Interviewer: What is the target?

Designer: A YlbF family regulator from Anaeromyxobacter sp. PSR-1, possibly just one domain of it. The site is a mostly helical surface where greasy side chains lie among polar and charged ones.

Interviewer: Here is the target sequence: MTLSDHADRERVLSSTDRLVEALKSTPAVQRFAEASHRFETDPDVRSIVDALQRFQRVQQSGGMSERELEAARDAQARFRNNGVVQSFIAAQGAVQSLLQEANRVVSETLGLDFAQTGGPAGGGC

And here is the starting design, a 64-residue minibinder: MSNHEFLRRLIANPFLRGQGIALAEAELAAIEASPDSPEARRERIEDVRELIEEGRRLEAERRQ

In silico complex, binder last:
Amino acid sequence: MTLSDHADRERVLSSTDRLVEALKSTPAVQRFAEASHRFETDPDVRSIVDALQRFQRVQQSGGMSERELEAARDAQARFRNNGVVQSFIAAQGAVQSLLQEANRVVSETLGLDFAQTGGPAGGGC
Amino acid sequence: MSNHEFLRRLIANPFLRGQGIALAEAELAAIEASPDSPEARRERIEDVRELIEEGRRLEAERRQ
């Protein structure tokens, strides 16, 4: 048994609250917060999202006409091409990668004890 | 931005919701394992549990 291995595990478990604090301080999380705000408040984005939600409801009611399908594709293209949306998706992906990296580091620092003894079915990575 | 607000933003986002719930569950487990007094940590536990419940509710709604 090494002092470093035991101390590392105790430090990770005793500082999980500090992990959340550290994550929120990263540039990725700060950009996500900013991009999320713009996504939620931009009137062009709101208009596009409203249209997509209407088309989703029509699709769930059993079918869309050819005209409705074309309009839905146009709204989807507007969504993909909107700069606020693109920034939001990029920021979202960066945070996802950060969280995957944080989970990997915690798992490796604790060794297989944490992942093997208490983890749900391992789906991440 | 507070830790609560950060977790809320993750859980509110459909793409990040699963990872946000997992992170919130890890934080809950750490708080519950703390040797500190139960009263000192009770409000934090309740706040984190509420976020997890909201996240799971949103996941169920999306599946429906």
């Amino acid at each position: 048994m090494t002092l470093s291995d035991h101390a590392d595990r105790e430090r990770v478990l005793s500082s999980t609250d500090r992990l959340v604090e550290a994550l929120k301080s990263t540039p990725a999380v700060q950009r996500f917060a900013e991009a999320s705000h713009r996504f939620e408040t931009d009137p062009d984005v709101r208009s596009i999202v409203d249209a997509l939600q209407r088309f989703q409801r029509v699709q769930q009611s059993g079918g869309m006409s050819e005209r409705e399908l074309e309009a839905a594709r146009d709204a989807q293209a507007r969504f993909r091409n909107n700069g606020v949306v693109q920034s939001f998706i990029a920021a979202q992906g960066a945070v996802q990668s950060l969280l995957q990296e944080a989970n990997r580091v915690v798992s490796e620092t604790l060794g297989l004890d944490f992942a093997q003894t208490g983890g749900p079915a391992g789906g991440g990575c | 931005m507070s830790n609560h607000e950060f977790l809320r933003r993750l859980i509110a986002n459909p793409f990040l919701r699963g990872q946000g719930i997992a992170l919130a569950e890890a934080e809950l487990a750490a708080i519950e394992a703390s040797p500190d007094s139960p009263e000192a940590r009770r409000e934090r536990i309740e706040d984190v549990r509420e976020l997890i419940e909201e996240g799971r509710r949103l996941e169920a709604e999306r599946r429906q």

How do they meet?

Designer: The binder's first helix lies against target V20, L23 and K24. The following loop and second helix cover target F32 and the stretch from Q92 to L99, and the third helix reaches target D17. All the structures and effects we discuss come from prediction, and real binding may differ.

Interviewer: Suppose someone swaps F6S, N13H and F15Y into the binder. Is that an upgrade?

Designer: No, a large predicted downgrade. Binder F6 rests on target V20, L23, K24 and V29, N13 hydrogen-bonds to target Q92, and F15 lies against target Q92 and Q96. The mutant has no reliable placement. Trading a greasy ring for serine looks costly, but the three effects can't be separated.

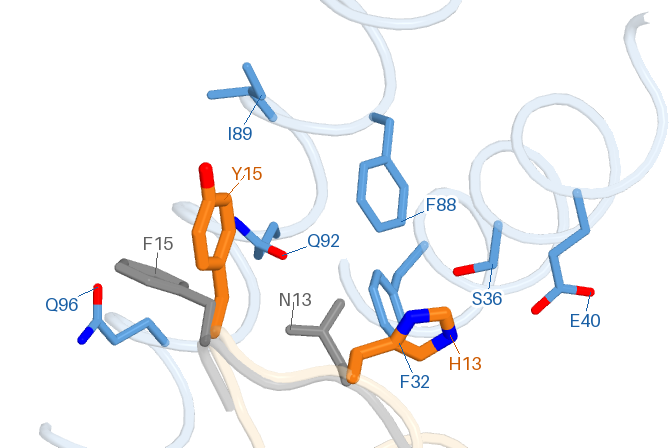
F15Y and N13H overlaid on the earlier pose near target F32, Q92 and Q96, with old side chains gray, new ones orange and target residues blue. The close-ups each come from a single predicted structure, whose polar contacts are dashed; the text follows the consensus of the predictions, so the two can differ.

Interviewer: Should A22M be considered a downgrade from the working design?

Designer: No, it is predicted to be a lateral move. Methionine reaches target N103 from the second helix, where alanine has no steady contact. Binder Q19 gains contacts too, but N13 loses its packing on target F32 and Q92, so the changes may cancel. We keep the starting design.

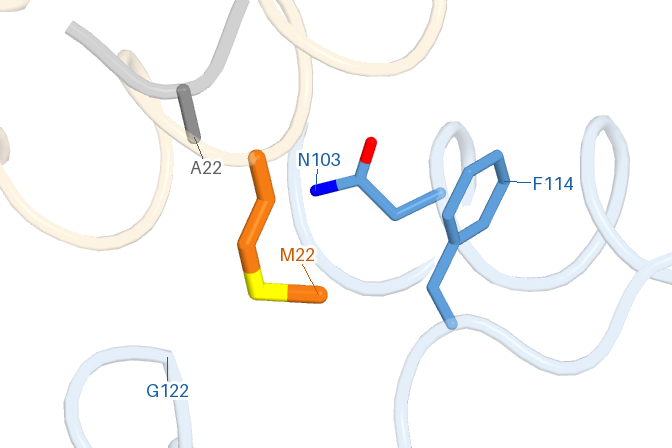
A22M with target N103 and F114.

Interviewer: Would F15T with L16N be expected to bind the target less well?

Designer: Yes, much weaker binding is predicted. Binder L16 nestles among target F32, Q92, V95 and Q96, with F15 alongside. Two smaller, polar side chains probably cover that patch poorly, and no dependable pose emerges.

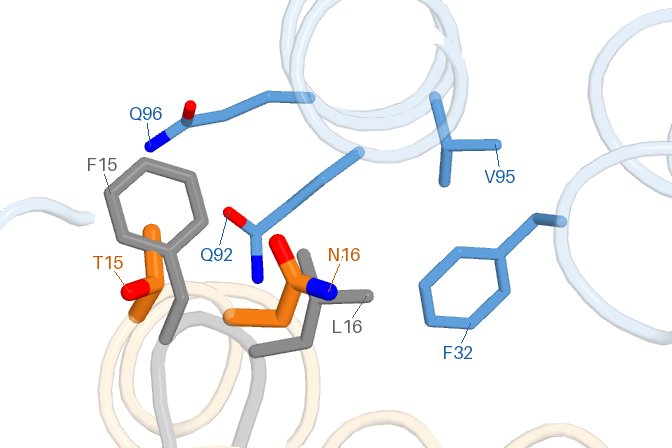
L16N and F15T with target F32, Q92, V95 and Q96.

Interviewer: Could N3H cost the binder some grip?

Designer: Yes, the predicted grip loosens sharply. Binder N3, on the first helix, hydrogen-bonds to both target D17 and K24. Its small amide can donate and accept at once, and a ring may not reproduce that geometry. The mutant's position on the target becomes uncertain.

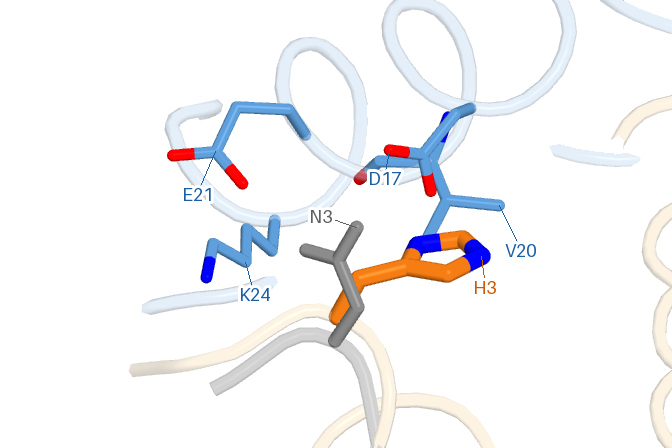
N3H overlaid on the earlier pose, with target D17, V20 and K24.

Interviewer: Does the E27I mutant hold on as well as before?

Designer: Yes, and it is predicted to hold better. Binder E27, on the second helix, puts a negative charge near target D17. Isoleucine removes that likely repulsion and packs against target T16. The pose shifts, giving up some packing at binder N13 and L23, while L23's backbone bonds to target N103 and binder A26 meets target V106. This becomes the working design.

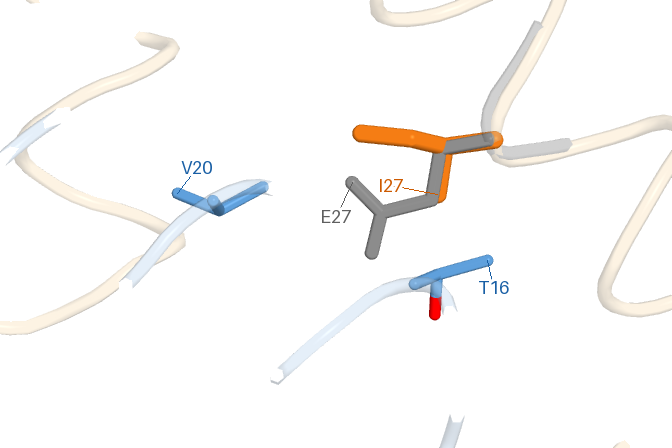
E27I with target T16 and V20, the old binder overlaid on the new pose.

Interviewer: Can L16Y be regarded as beneficial?

Designer: No, it is predicted to be detrimental. Tyrosine keeps leucine's partners, adds target L99 and bonds to the backbone of target Q92, but binder N13 loses its hydrogen bond to Q92. The larger ring may disturb its neighbour.

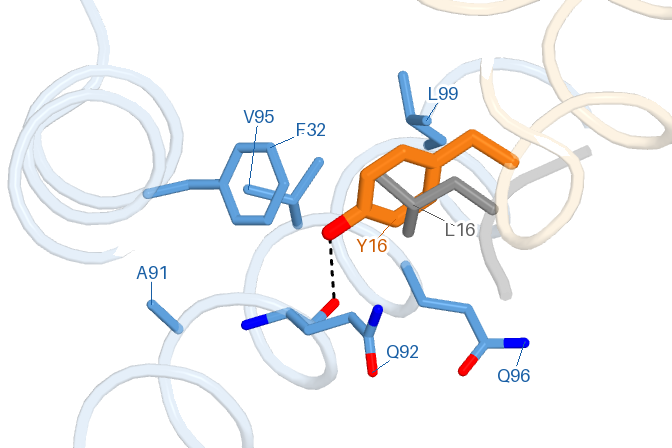
L16Y with target F32, Q92, V95, Q96 and L99.

Interviewer: Suppose we swap in L10I, L16I and R44Q. An upgrade?

Designer: No, a predicted downgrade. Binder position 10 still touches target L99, but isoleucine at 16 loses target Q92 and V95, perhaps because it branches closer to the backbone. Glutamine at 44, on the third helix, gives up arginine's hydrogen bond to target T16 and salt bridge to D17. Either loss could contribute.

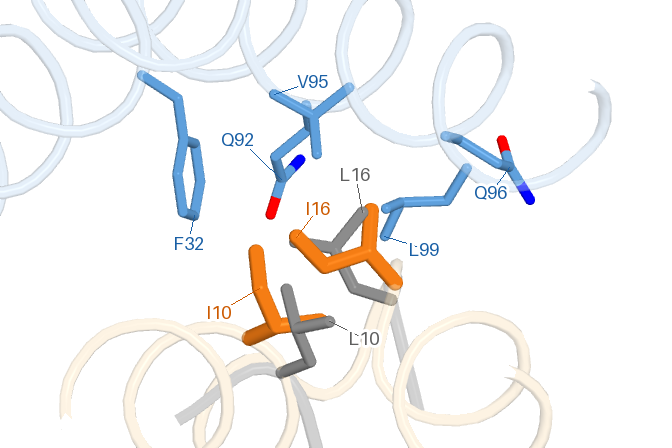
L16I and L10I with target F32, Q92, V95 and L99.

Interviewer: Is A30L a downgrade?

Designer: No, essentially a lateral move in the prediction. Binder A30, further along the second helix, only grazes target T16 and L110, whereas leucine packs against both and V106. Binder L23 replaces F6 in touching target L23. The extra coverage brings no clear gain, so the working design stands.

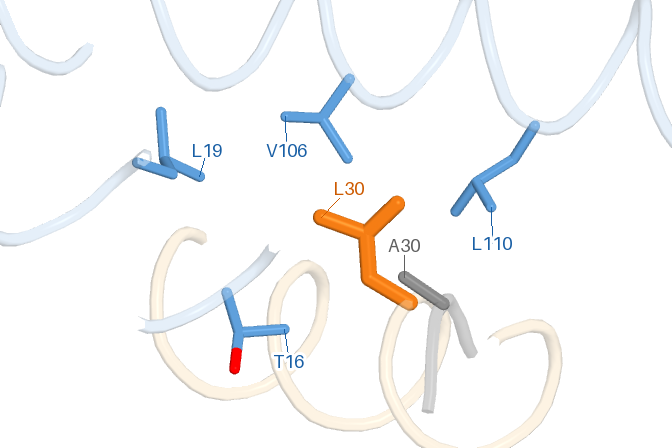
A30L with target T16, V106 and L110.

Interviewer: Would L16M be predicted to bind less well?

Designer: Yes, far weaker binding is expected. Leucine's fit against target F32 and V95 gives way to no trustworthy pose. Methionine is greasy too, so alongside the tyrosine result, this suggests that shape matters here.

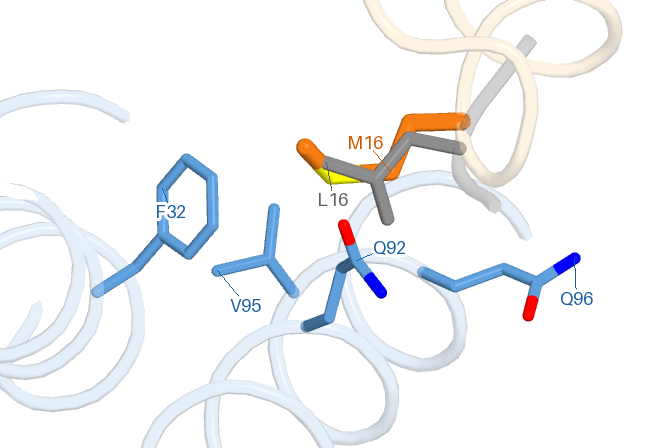
L16M with target F32, Q92, V95 and Q96.

Interviewer: Could N3V, A22Q and R44T together cost some grip?

Designer: Yes, the modelled grip loosens greatly. Valine still touches target V20 but cannot make asparagine's bonds to D17 and K24. Threonine loses arginine's links to target T16 and D17. Glutamine's new packing on target N103 apparently doesn't compensate.

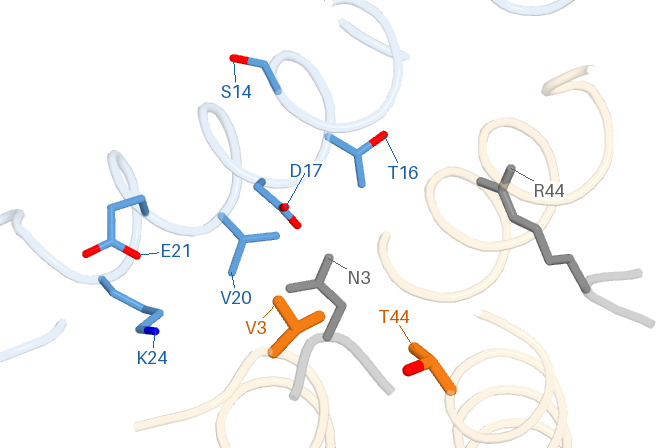
N3V and R44T with target T16, D17, V20 and K24.

Interviewer: With G20A and A30L, does the binder hold on as well?

Designer: Yes, and even better, by prediction. Leucine packs against target T16 and L110, while binder position 20 only brushes target L99 either way. Since A30L alone changes little, G20A seems to matter, by itself or in combination. Alanine may steady the second helix, as it favors helices more than glycine does. Both mutations join the working design.

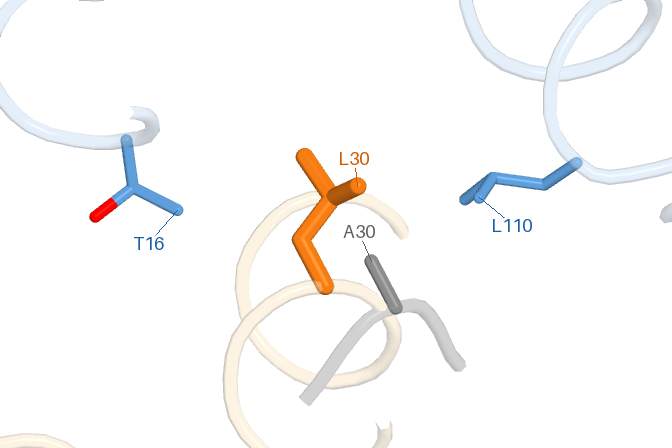
A30L with target T16 and L110.

Interviewer: Is Q19Y beneficial?

Designer: No, it is predicted to be highly detrimental. Binder Q19 lies against target L99 and Q100 and bonds to N103 through both side chain and backbone. Tyrosine adds hydrogen bonds to target Q96 and Q100 but loses the side-chain bond to N103. That bond may be especially valuable, though the contacts hardly explain so large a drop.

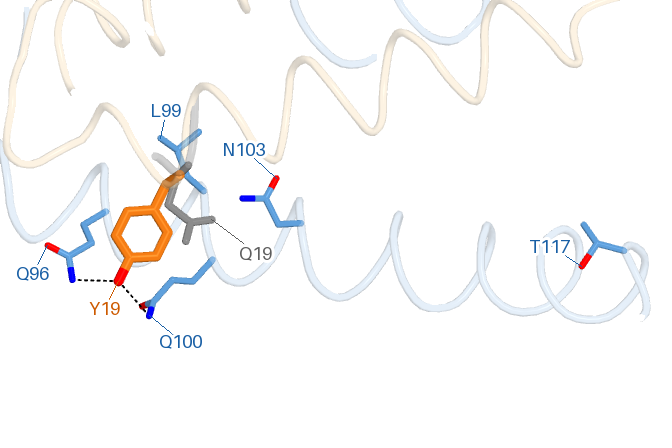
Q19Y with target Q96, L99, Q100 and N103.

Interviewer: Suppose A22M goes into this working design. An upgrade?

Designer: No, more of a wash in the prediction. Alanine skims target N103 and F114, and methionine settles against N103 only, which seems to add little. It isn't kept.

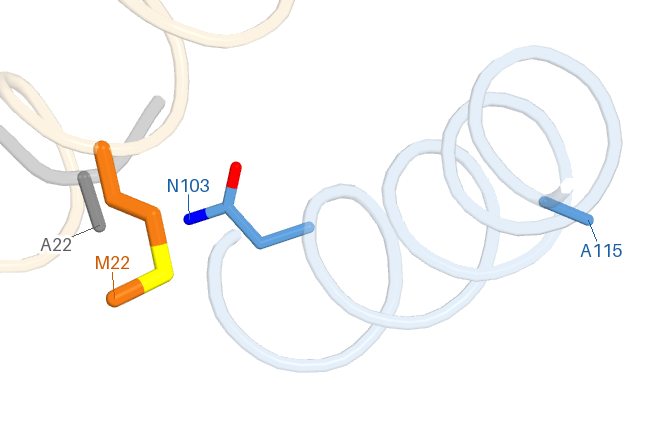
A22M with target N103 and A115.

Interviewer: Should N3H, Q19G and I27Y together count as a downgrade?

Designer: Yes, a large predicted downgrade. Histidine bonds to target K24 but no longer to D17. Glycine keeps only the backbone bond to target N103, and tyrosine loses isoleucine's packing on target T16. All three give something up, so none can be singled out.

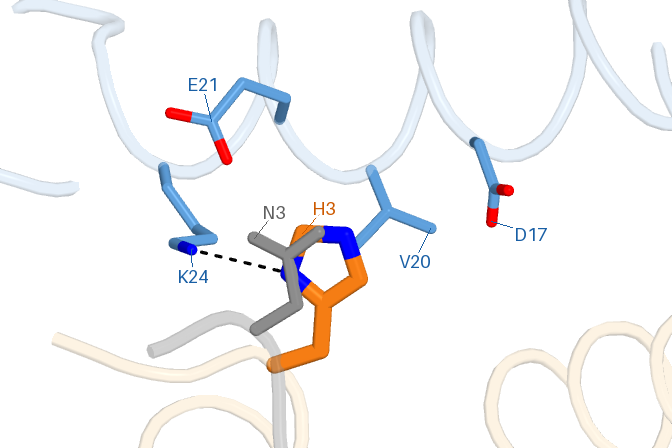
N3H with target D17, V20, E21 and K24.

Interviewer: Would a mutant with N3F, I27W and R44Y be expected to bind less well?

Designer: Yes, much weaker binding is predicted. Three bulky rings replace side chains that contact target T16, D17 and K24, and no convincing pose remains. Crowding and lost hydrogen bonds are both plausible causes.

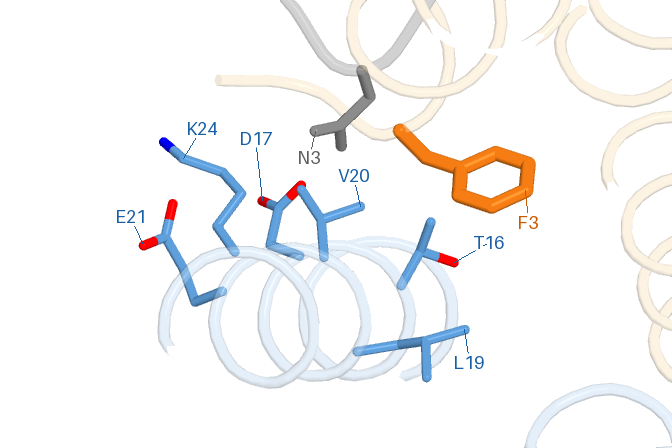
N3F with target D17, V20 and K24.

Interviewer: Could N13K, A22P and D36L cost some grip?

Designer: Yes, the computed grip loosens severely. Lysine trades the hydrogen bond to target Q92 for packing on F32 and a salt bridge to E40. Leucine, in a binder loop, newly touches target R9 and V12. Proline may distort the second helix, which would fit binder A26 losing target V106, but its effect isn't isolated.

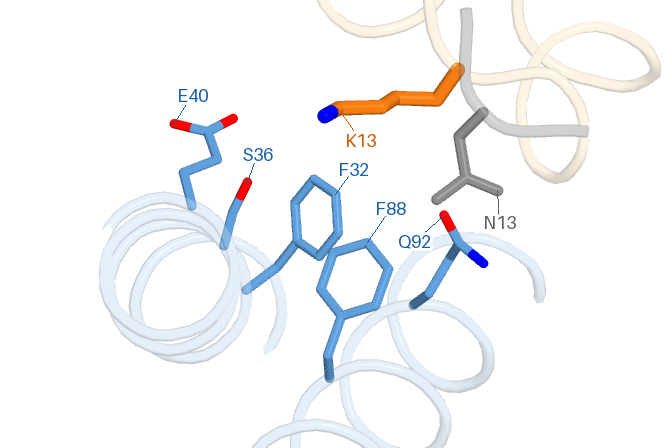
N13K with target F32, E40 and Q92.

Interviewer: Does the R44F mutant hold on as well as before?

Designer: No, it is predicted to hold far less well. Arginine's bonds to target T16 and D17 are impossible for phenylalanine, and the binder finds no reliable placement. A bulky, greasy ring may suit this polar spot poorly.

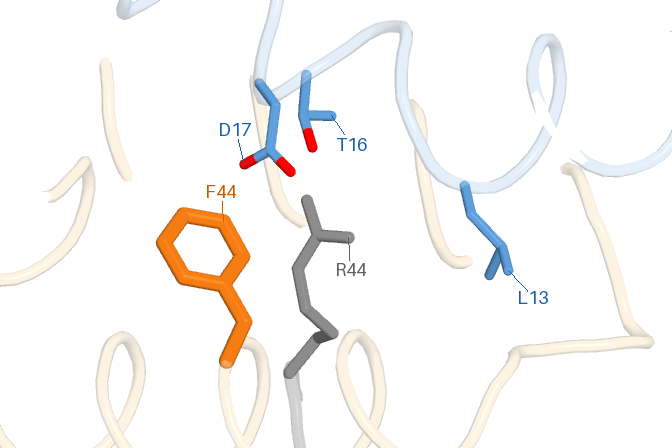
R44F overlaid on the earlier pose, with target T16 and D17.

Interviewer: Can A22M with A40L be regarded as beneficial?

Designer: No, it is predicted to be inconsequential. Methionine again meets target N103, and leucine reaches target R9 from the third helix, where alanine has no steady contact. These contacts may be too peripheral to matter, and neither mutation is kept.

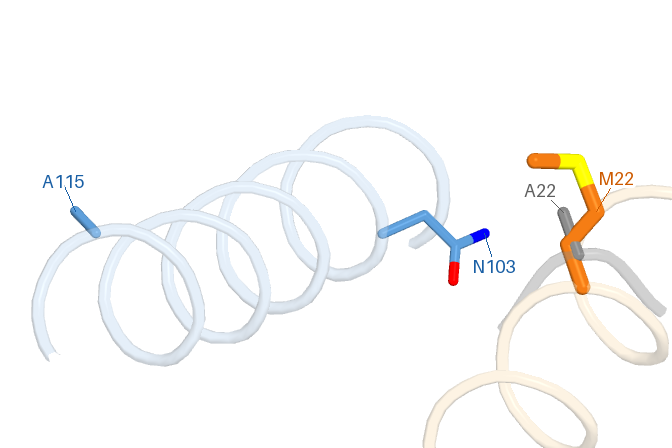
A22M with target N103 and A115.

Interviewer: Suppose we swap in A22M, A24G and R44E. An upgrade?

Designer: Yes, a predicted upgrade. Methionine now lies against target N103, F114 and T117, while binder position 24 makes no steady contact either way. Glutamate gives up arginine's bonds and sits near the like charge of target D17, which looks unfavorable. However, binder R41 now hydrogen-bonds to target S14 and T16, and binder L23 packs against target L23. That rearrangement may outweigh the loss, but no single mutation can take the credit. All three are kept.

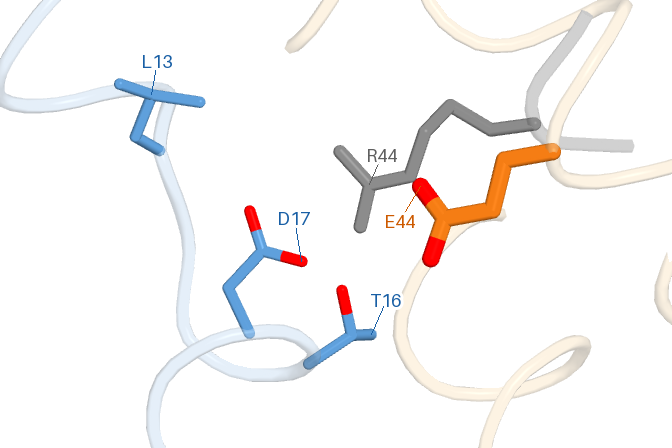
R44E with target L13, T16 and D17.

Interviewer: Which design comes out best overall?

Designer: That one, carrying G20A, A22M, A24G, E27I, A30L and R44E. It has a confidently modelled interface and is predicted to bind far better than the start.

Its sequence is: MSNHEFLRRLIANPFLRGQAIMLGEAILALIEASPDSPEARREEIEDVRELIEEGRRLEAERRQ

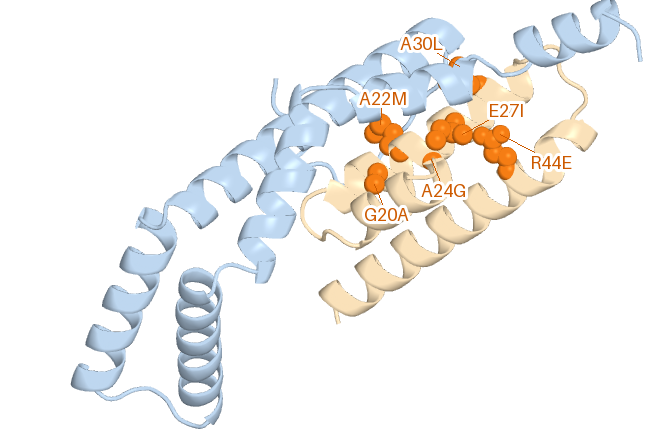
The whole final complex, target pale blue and binder pale orange, with side chains that differ from the start as orange spheres.

Interviewer: So what does this target want from a binder?

Designer: The predictions favor leucine at binder position 16, against target F32 and V95, and small amides where hydrogen bonds form: N3 for target D17 and K24, and Q19 for target N103. Binder F6 covers the patch around target V20, and N13 and F15 meet target Q92, though those three are only changed in combinations.

Along the second helix, they favor isoleucine over an acid at 27, beside target T16, and alanine at 20 paired with leucine at 30. Methionine at 22 appears in the best design but does little alone. Near target T16 they seem to favor a hydrogen-bonding arginine, at either 44 or 41, and the salt bridge to D17 can be spared.

They argue against aromatic rings at 3, 16, 19 and 44, against even conservative swaps at 16, and probably against proline within the second helix. Extra contacts alone often bring no predicted gain, especially when they replace an existing hydrogen bond.